An aspartate stood out on the helical face of the target, a PhoU domain-containing protein from Bacillaceae, its charged side chain lying between a nonpolar patch and a largely acidic one. The binder was a nanobody of 114 residues. All structures and outcomes described here were predicted by a model, and none was measured.

Target sequence: MQGEEKLIKALYLCGEDCSSTAIEAFAAANAGEIELAHKKLKEADDSYNCGRAIQLSIIKDTDGKGYREKVLAENYLLLAMNMNNMVREYVRSL

Starting nanobody: QVQLVESGGGLVQAGGSLRLSCAASGSTLSNRPIGWYRQAPGKQRELVAAIVTRRSTLYADSVKGRFTLSRDNAKNTVYLQMNSLKPEDTAVYYCNVNFGDGYWGQGTQVTVSS

In silico complex, binder last:
């Protein structure tokens, strides 16, 4: 279904935004901009939560052609959240 | 609970432009995917455009380059600017959150004459 393809792409976009924003938070912390770093960590959290909501919408039956793409997109989102958690712990250590 | 009201539809000649508005009340739209959908008679509702994240917007292939989605956080409103309209864009347009998991309103009719 064409709608499922758009949901999978949206899931990738959420993961990409989460990880990119987490990298910006890391850079901000290294520049001494601690408040900005916390703001970007929150924004990265929001992007992950957006992806989580989309992921729950895809729980419904997906044809076999889209299954591999769905799993890859879900893994991408998970890795982005793990990155954000690592950056969060780094910022807290400062 | 978020309440969404669509407006800005109407009759327009092919090649013309319209701007649709989706005003939210009861809750803020920030950090939620929100988008526009359309349903022509006898067809399934389809995604037209959606703000997915603060940085990412998706468009249906049929409207890419012609439609632009934007958000005004101060007004808690999302806009769909529709340019170069075609008769096949004729439909009832709806806004919704979380890729259609919200409640559907009455929508706003867009009619494009040849």
């Amino acid at each position: 279904m064409q709608g499922e393809e758009k949901l999978i792409k949206a899931l990738y976009l959420c993961g990409e935004d989460c990880s990119s924003t987490a990298i910006e938070a890391f850079a901000a912390a290294n520049a001494g901009e601690i408040e900005l770093a916390h703001k970007k960590l929150k924004e990265a959290d929001d992007s992950y939560n957006c992806g989580r909501a989309i992921q729950l919408s895809i729980i419904k039956d997906t044809d076999g052609k889209g299954y591999r793409e769905k799993v890859l997109a879900e893994n991408y989102l998970l890795l982005a959240m793990n990155m954000n958690n690592m950056v969060r712990e780094y910022v807290r250590s400062l | 609970q978020v309440q969404l009201v669509e407006s800005g539809g109407g009759l327009v000649q092919a090649g013309g432009s319209l701007r649709l508005s989706c005003a939210a009340s009861g809750s803020t739209l920030s950090n939620r995917p929100i988008g526009w959908y359309r349903q022509a008679p006898g067809k399934q509702r389809e995604l037209v455009a959606a703000i997915v994240t603060r940085r990412s917007t998706l468009y249906a292939d049929s409207v890419k380059g012609r439609f632009t989605l934007s958000r005004d956080n101060a007004k808690n409103t999302v806009y769909l600017q529709m340019n170069s309209l075609k008769p096949e864009d004729t439909a009832v347009y709806y806004c919704n959150v979380n890729f259609g998991d919200g409640y559907w309103g009455q929508g706003t009719q867009v009619t494009v004459s040849s």

Numbering runs sequentially along each chain and follows no antibody scheme. The aspartate was the target's Asp17, approached by the nanobody's CDR2 loop, while CDR1 lay near the target's Asp46 and CDR3 near its Ser57. Each step mutated the running best and was compared with it. Mutated residues always belong to the nanobody, and their listed partners to the target.

## Step 1: Thr53

Thr53 in CDR2, which rested against the target's Cys14 and Asp17, was changed to Met. The predicted effect was strongly negative. The model could not place the variant reliably, perhaps because the longer side chain had no room against the helix, and the starting design remained the running best.

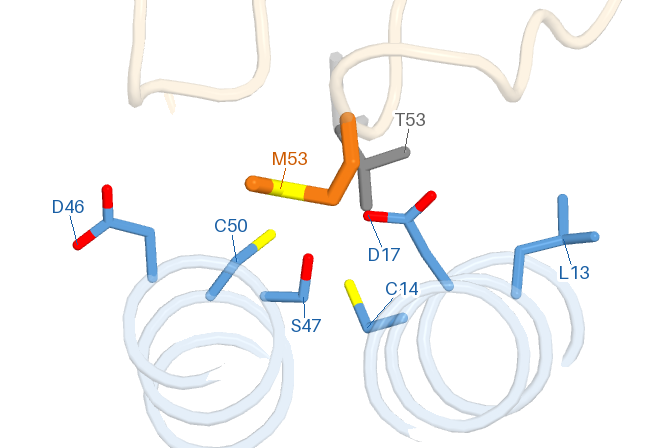
Thr53 to Met near the target's Cys14 and Asp17, with the old side chain gray, the new one orange and target residues blue. Each close-up shows one of several predicted models, with close polar atoms joined by dashes; the discussion ignores those that don't recur across predictions.

## Step 2: Arg55 and Leu58

Two CDR2 mutations came together, Arg55 to Pro and Leu58 to Gly. The arginine had formed salt bridges with the target's Asp17 and Glu24 and a hydrogen bond with Thr21, although it lay near the like-charged Lys40. The leucine had covered Lys9, Ala10 and Leu13.

The pair was computed to be highly unfavorable and was dropped. No dependable complex emerged, plausibly because charge pairing and nonpolar cover were removed at once.

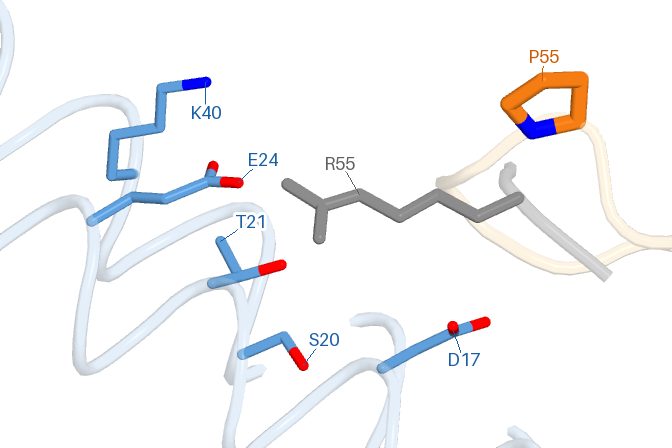
Arg55 to Pro, with the target's Asp17, Thr21, Glu24 and Lys40.

## Step 3: Asn31 and Arg54

This step combined Asn31 to Ser in CDR1 with Arg54 to Ser in CDR2. Asn31 had been hydrogen-bonded to the target's Asp46, and Arg54 had made a salt bridge with Glu43. The predicted effect was positive, and the variant became the running best.

Ser31 only grazed Cys50, while Ser54 hydrogen-bonded to Glu43. The nanobody's Arg55 gained a salt bridge to that glutamate and its Pro33 reached the target's Ile54, though its Asp61 lost a salt bridge to Lys6. One arginine may have served the acidic patch better than two adjacent ones, but neither mutation was tested alone.

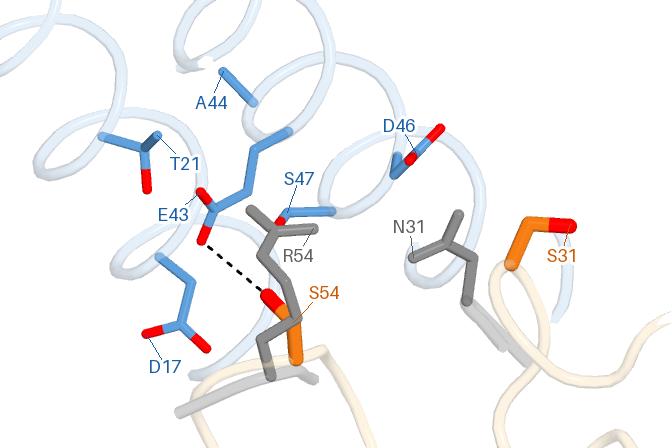
Arg54 to Ser and Asn31 to Ser, with the target's Glu43, Asp46 and Ser47.

## Step 4: Val52 and Arg55

The mutations were Val52 to Pro and Arg55 to His. The CDR2 valine had touched the target's Ala10 and Leu13, and the arginine had engaged Thr21, Glu24 and Glu43. A large negative effect was predicted, so both were discarded.

The variant's position on the target was uncertain. Histidine, shorter and mostly uncharged, probably could not bridge the glutamates, and proline may have distorted the backbone.

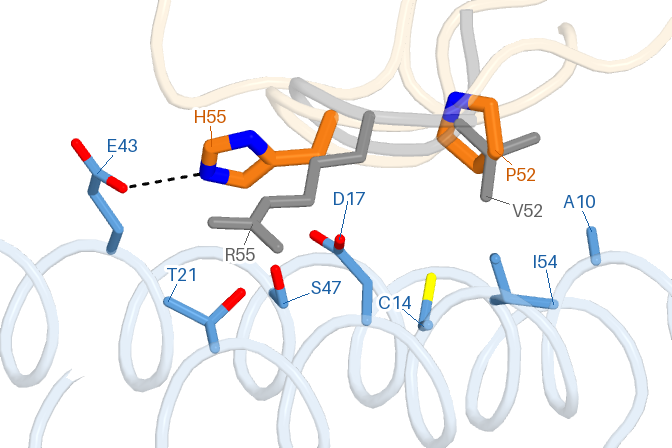
Arg55 to His and Val52 to Pro, with the target's Ala10, Asp17, Thr21 and Glu43.

## Step 5: Val52

Val52, lying against the target's Ala10 and Leu13, was changed to Ile. The computed effect was neutral, and the running best stayed as it was. Isoleucine kept only the Ala10 contact, while the nanobody's Ser31 settled against Asp46. The extra carbon apparently fitted without adding anything useful.

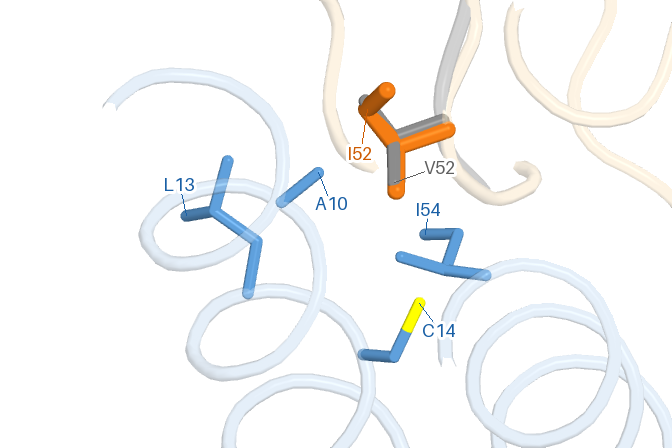
Val52 to Ile, with the target's Ala10, Leu13, Cys14 and Ile54.

## Step 6: Leu58 and Asp101

Leu58 to Asn was paired with Asp101 to Ser in CDR3. The leucine had covered the target's Lys9, Ala10 and Leu13, and the aspartate had formed a salt bridge with Lys60. This combination was computed to be very unfavorable and was not kept.

No credible binding geometry was found. A polar amide on a nonpolar patch could have been responsible, as could the lost charge pair.

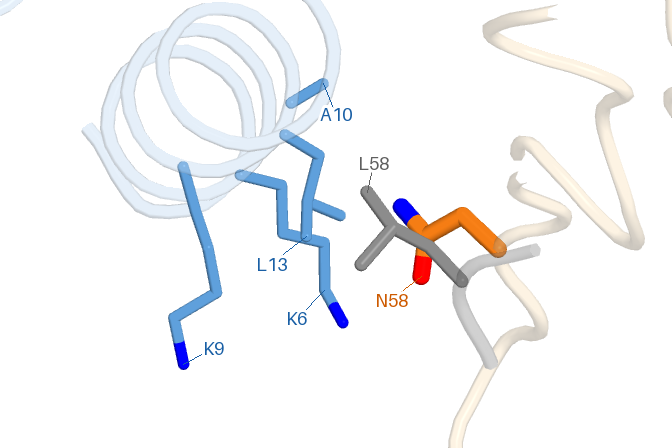
Leu58 to Asn, with the target's Lys6, Lys9, Ala10 and Leu13.

## Step 7: Val52 and Asn98

Val52 to Ile returned, now with Asn98 to Lys in CDR3. The valine had touched the target's Ala10 and Leu13, while the asparagine had only brushed Ala53 and Ser57. The predicted effect was negative, leaving the running best unchanged.

Ile52 touched Ala10 and Lys98 made a backbone hydrogen bond with Ser57, but the nanobody's Ser54 lost its bond to Glu43. Since Ile52 alone had been neutral, lysine was the likelier cause, possibly through its length or positive charge.

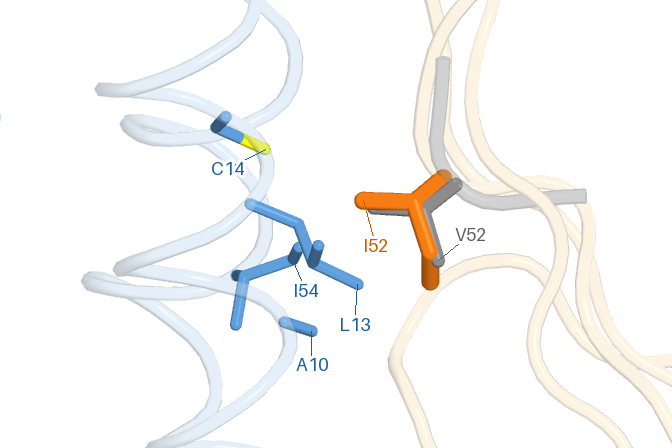
Val52 to Ile, with the target's Ala10, Leu13, Cys14 and Ile54.

## Step 8: Phe99

Phe99 in CDR3, which sat among the target's Leu7, Ala10 and Ile54, was changed to Met. The mutation was computed to be favorable and was carried forward.

Methionine retained Leu7 and Ile54 and gained no new partner, so the contacts alone did not explain the result. A flexible chain may have fitted this nonpolar space between helices more easily than a rigid ring.

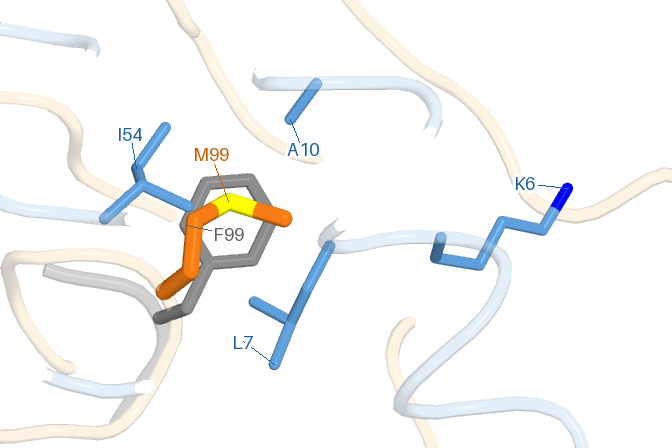
Phe99 to Met, with the target's Leu7, Ala10 and Ile54.

## Step 9: Val52 and Ser56

Here Val52 to Ile accompanied Ser56 to Tyr. The valine had touched the target's Ala10, and the CDR2 serine had lain against Leu13 while hydrogen-bonding to Asp17. The predicted effect was sharply negative, and the variant was set aside.

Ile52 kept Ala10, and Tyr56 spread over Leu13, Glu16 and Asp17 without the hydrogen bond. The nanobody's Arg55 moved against Asp17, losing its packing with Thr21 and its salt bridge to Glu43. Given the earlier tolerance of Ile52, the bulky ring probably disturbed this polar network.

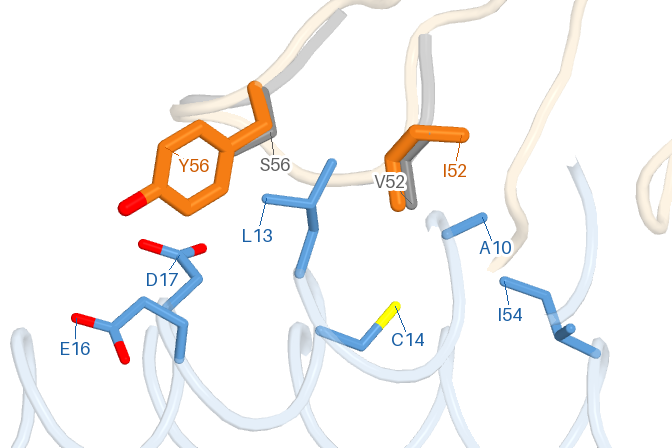
Val52 to Ile and Ser56 to Tyr, with the target's Ala10, Leu13, Glu16 and Asp17.

## Step 10: Ser54 and Leu58

Ser54 to Asn and Leu58 to Phe altered the residue bonded to the target's Glu43 and the one covering Lys9, Ala10 and Leu13. Together they were computed to be strongly unfavorable, and neither was retained.

Asn54 merely skimmed Asp46, and Phe58 lay against Lys6. The nanobody's Val52 and Arg55 gained contacts with Leu13 and Asp17, respectively, but these apparently could not compensate for two larger side chains leaving their original partners.

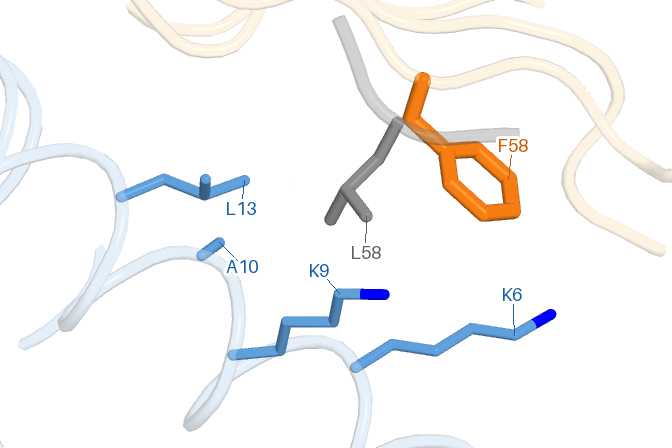
Leu58 to Phe, with the target's Lys6, Lys9, Ala10 and Leu13.

## Step 11: Ser31

Ser31, in marginal contact with the target's Asp46 and Cys50, was changed to Ala. Essentially no change was predicted, and serine stayed. Alanine rested against Asp46, which suggested that the hydroxyl contributed little.

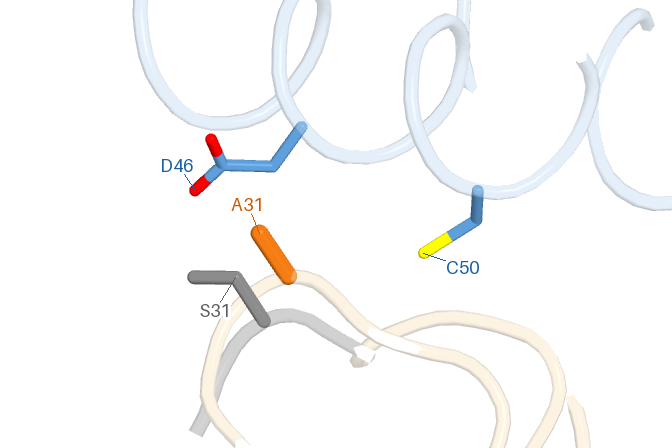
Ser31 to Ala, with the target's Asp46 and Cys50.

## Step 12: Arg55

Arg55 to Gly removed the side chain that hydrogen-bonded to the target's Thr21 and paired with Glu24 and Glu43. The mutation was computed to be highly unfavorable and was rejected.

The model no longer settled on a trustworthy complex. As a single mutation, this was the clearest evidence that the arginine anchored the acidic patch despite the target's nearby Lys40, although glycine may also have loosened the loop.

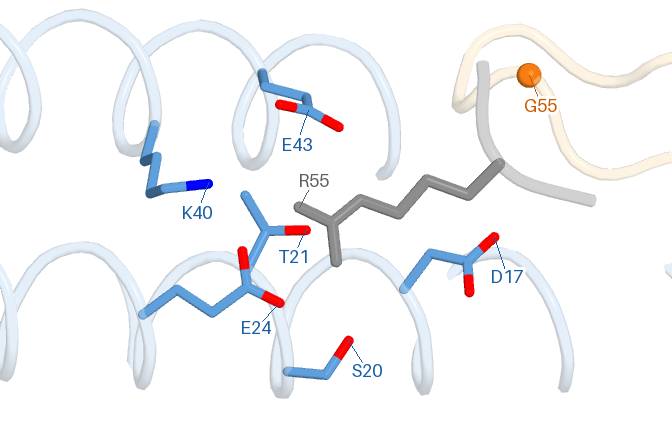
Arg55 to Gly, laid onto the earlier design's pose, with the target's Thr21, Glu24, Lys40 and Glu43.

## Step 13: Arg55 and Asn98

The mutations were Arg55 to Phe and Asn98 to Ile. Arg55 had engaged the target's Thr21, Glu24 and Glu43, while Asn98 had touched Ala53 and made a backbone hydrogen bond with Ser57. The predicted effect was large and negative, so the running best stood.

The variant could not be positioned with confidence. Phenylalanine offered bulk without charge, a likely mismatch for the glutamates, and the share due to Ile98 remained unknown.

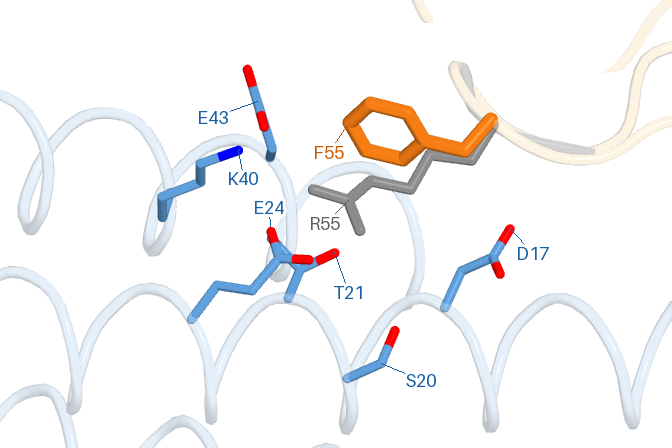
Arg55 to Phe, with the target's Thr21, Glu24, Lys40 and Glu43.

## Step 14: Leu29 and Asn98

Leu29 to Ile in CDR1 came with Asn98 to Asp. The leucine had no consistent target contact, whereas the asparagine had met the target's Ala53 and bonded to Ser57 through the backbone. The pair was computed to be favorable and gave a new running best.

Ile29 still had no steady partner, and Asp98 kept the asparagine's contacts. The nanobody's Met99 and Asp101 both gained backbone hydrogen bonds with Ser57. Aspartate may have settled CDR3 against the helix, but an indirect contribution from Ile29 could not be excluded.

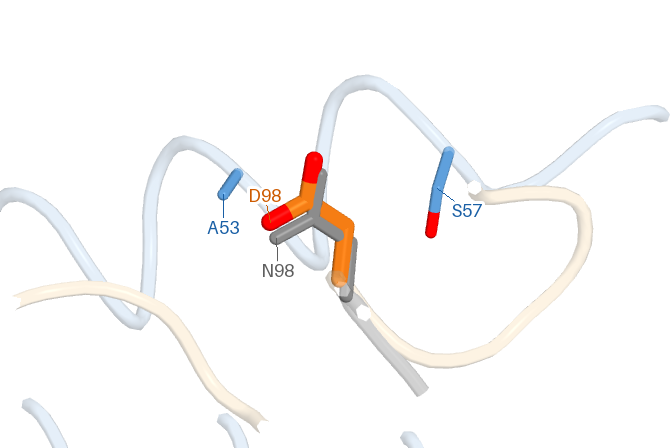
Asn98 to Asp, with the target's Ala53 and Ser57.

## Step 15: Leu58

Leu58, spanning the target's Lys9, Ala10 and Leu13, was changed to Pro. A strongly negative effect was predicted, and leucine was retained. The model gave no reliable placement. Proline probably covered too little of the patch and, lacking a backbone NH, may also have disrupted the strand.

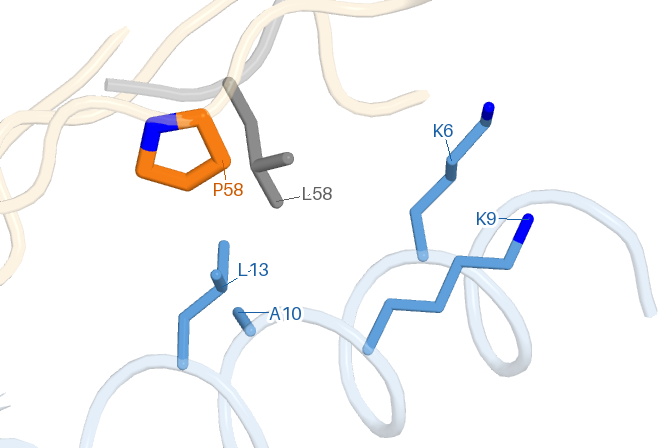
Leu58 to Pro, with the target's Lys6, Lys9, Ala10 and Leu13.

## Step 16: Ser31 and Asp98

This step joined Ser31 to Gly with Asp98 to Thr. The serine had rested against the target's Asp46, and the aspartate had contacted Ala53 and Ser57. The variant was computed to be unfavorable and went no further.

Gly31 made a backbone-to-backbone hydrogen bond with Cys50, and Thr98 kept only Ala53. The nanobody's residues 98, 99 and 101 all lost their bonds to Ser57, and Met99 lost a contact it had been making with Ala10. This pattern pointed toward a shifted CDR3, though glycine's part was not isolated.

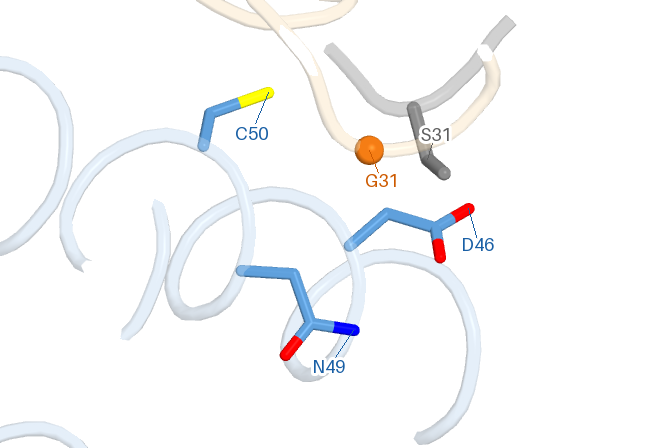
Ser31 to Gly, with the target's Asp46, Asn49 and Cys50.

## Step 17: Thr53 and Ser56

Thr53 to Ser and Ser56 to Asn changed two residues that hydrogen-bonded to the target's Asp17. The threonine had also touched Cys14 and Ser47, and the serine Leu13. The predicted effect was markedly negative, and both mutations were dropped.

Both Asp17 bonds survived, as did the Cys14 and Leu13 contacts, but Ser53 no longer reached Ser47. The nanobody's Ser54 bonded to Ser47 and its Val52 gained Leu13. Farther away, Asp98 and Met99 lost their bonds to Ser57, and Met99 left Ala10. Small shape changes in CDR2 may have tilted the whole binder at the expense of CDR3.

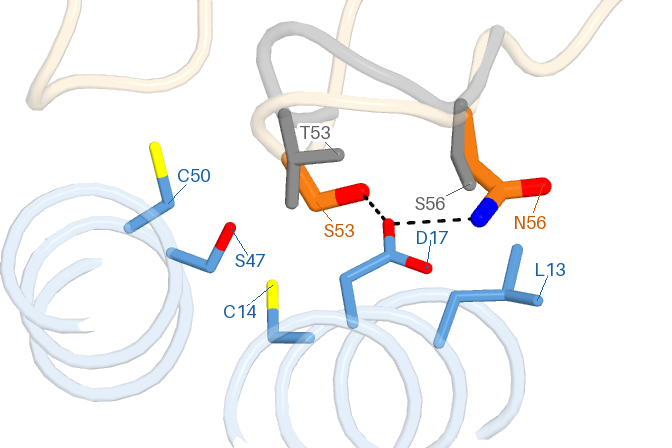
Thr53 to Ser and Ser56 to Asn, with the target's Leu13, Cys14, Asp17 and Ser47.

## Step 18: Thr53 and Gly100

Thr53 to Asn was combined with Gly100 to Val in CDR3. The threonine had fitted against the target's Cys14, Asp17 and Ser47, while the glycine had lightly touched Leu7 and Ser57. The pair was computed to be very unfavorable and was not adopted.

No convincing complex was predicted. Asparagine may have been the wrong shape for the threonine's niche, or valine may have restricted the CDR3 turn.

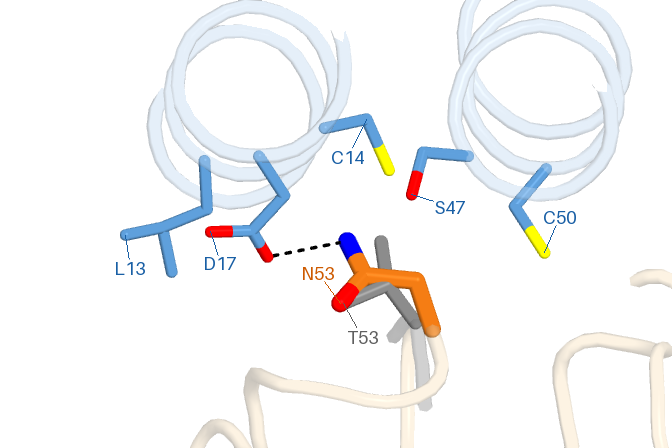
Thr53 to Asn, with the target's Cys14, Asp17, Ser47 and Cys50.

## What the target favored

The overall best was the design from step 14, carrying Leu29 to Ile, Asn31 to Ser, Arg54 to Ser, Asn98 to Asp and Phe99 to Met. It was computed to be far more favorable than the start, with a confidently modelled interface.

Final nanobody: QVQLVESGGGLVQAGGSLRLSCAASGSTISSRPIGWYRQAPGKQRELVAAIVTSRSTLYADSVKGRFTLSRDNAKNTVYLQMNSLKPEDTAVYYCNVDMGDGYWGQGTQVTVSS

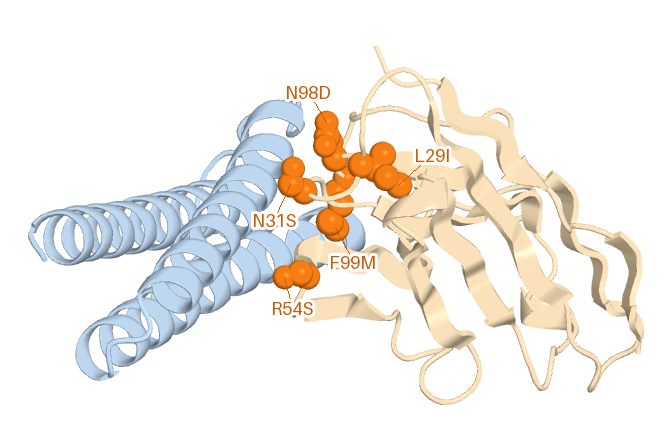
The final complex, with the target pale blue, the binder pale orange and side chains that differ from the start as orange spheres.

The predictions favored a closely fitted CDR2. At its center were small hydroxyl side chains, Thr53 and Ser56, hydrogen-bonded to the target's Asp17. On one side, the long, positive Arg55 reached the target's Thr21, Glu24 and Glu43, with Ser54 also bonding to Glu43. On the other, the aliphatic Leu58 covered the target's Lys9, Ala10 and Leu13. Every variant that replaced residue 53, 55, 56 or 58 fared much worse, although many carried a second mutation.

In CDR3, the predictions preferred flexible, nonpolar Met99 against the target's Leu7, Ala10 and Ile54, together with Asp98 in a loop whose backbone bonded to the target's Ser57. The nanobody's position 31 accepted Ser or Ala, and position 52 Val or Ile. They argued against removing the charge at 55, adding bulk beside the target's Asp17, introducing proline into CDR2, placing lysine at 98, or making changes that drew CDR3 away from the target's Ser57.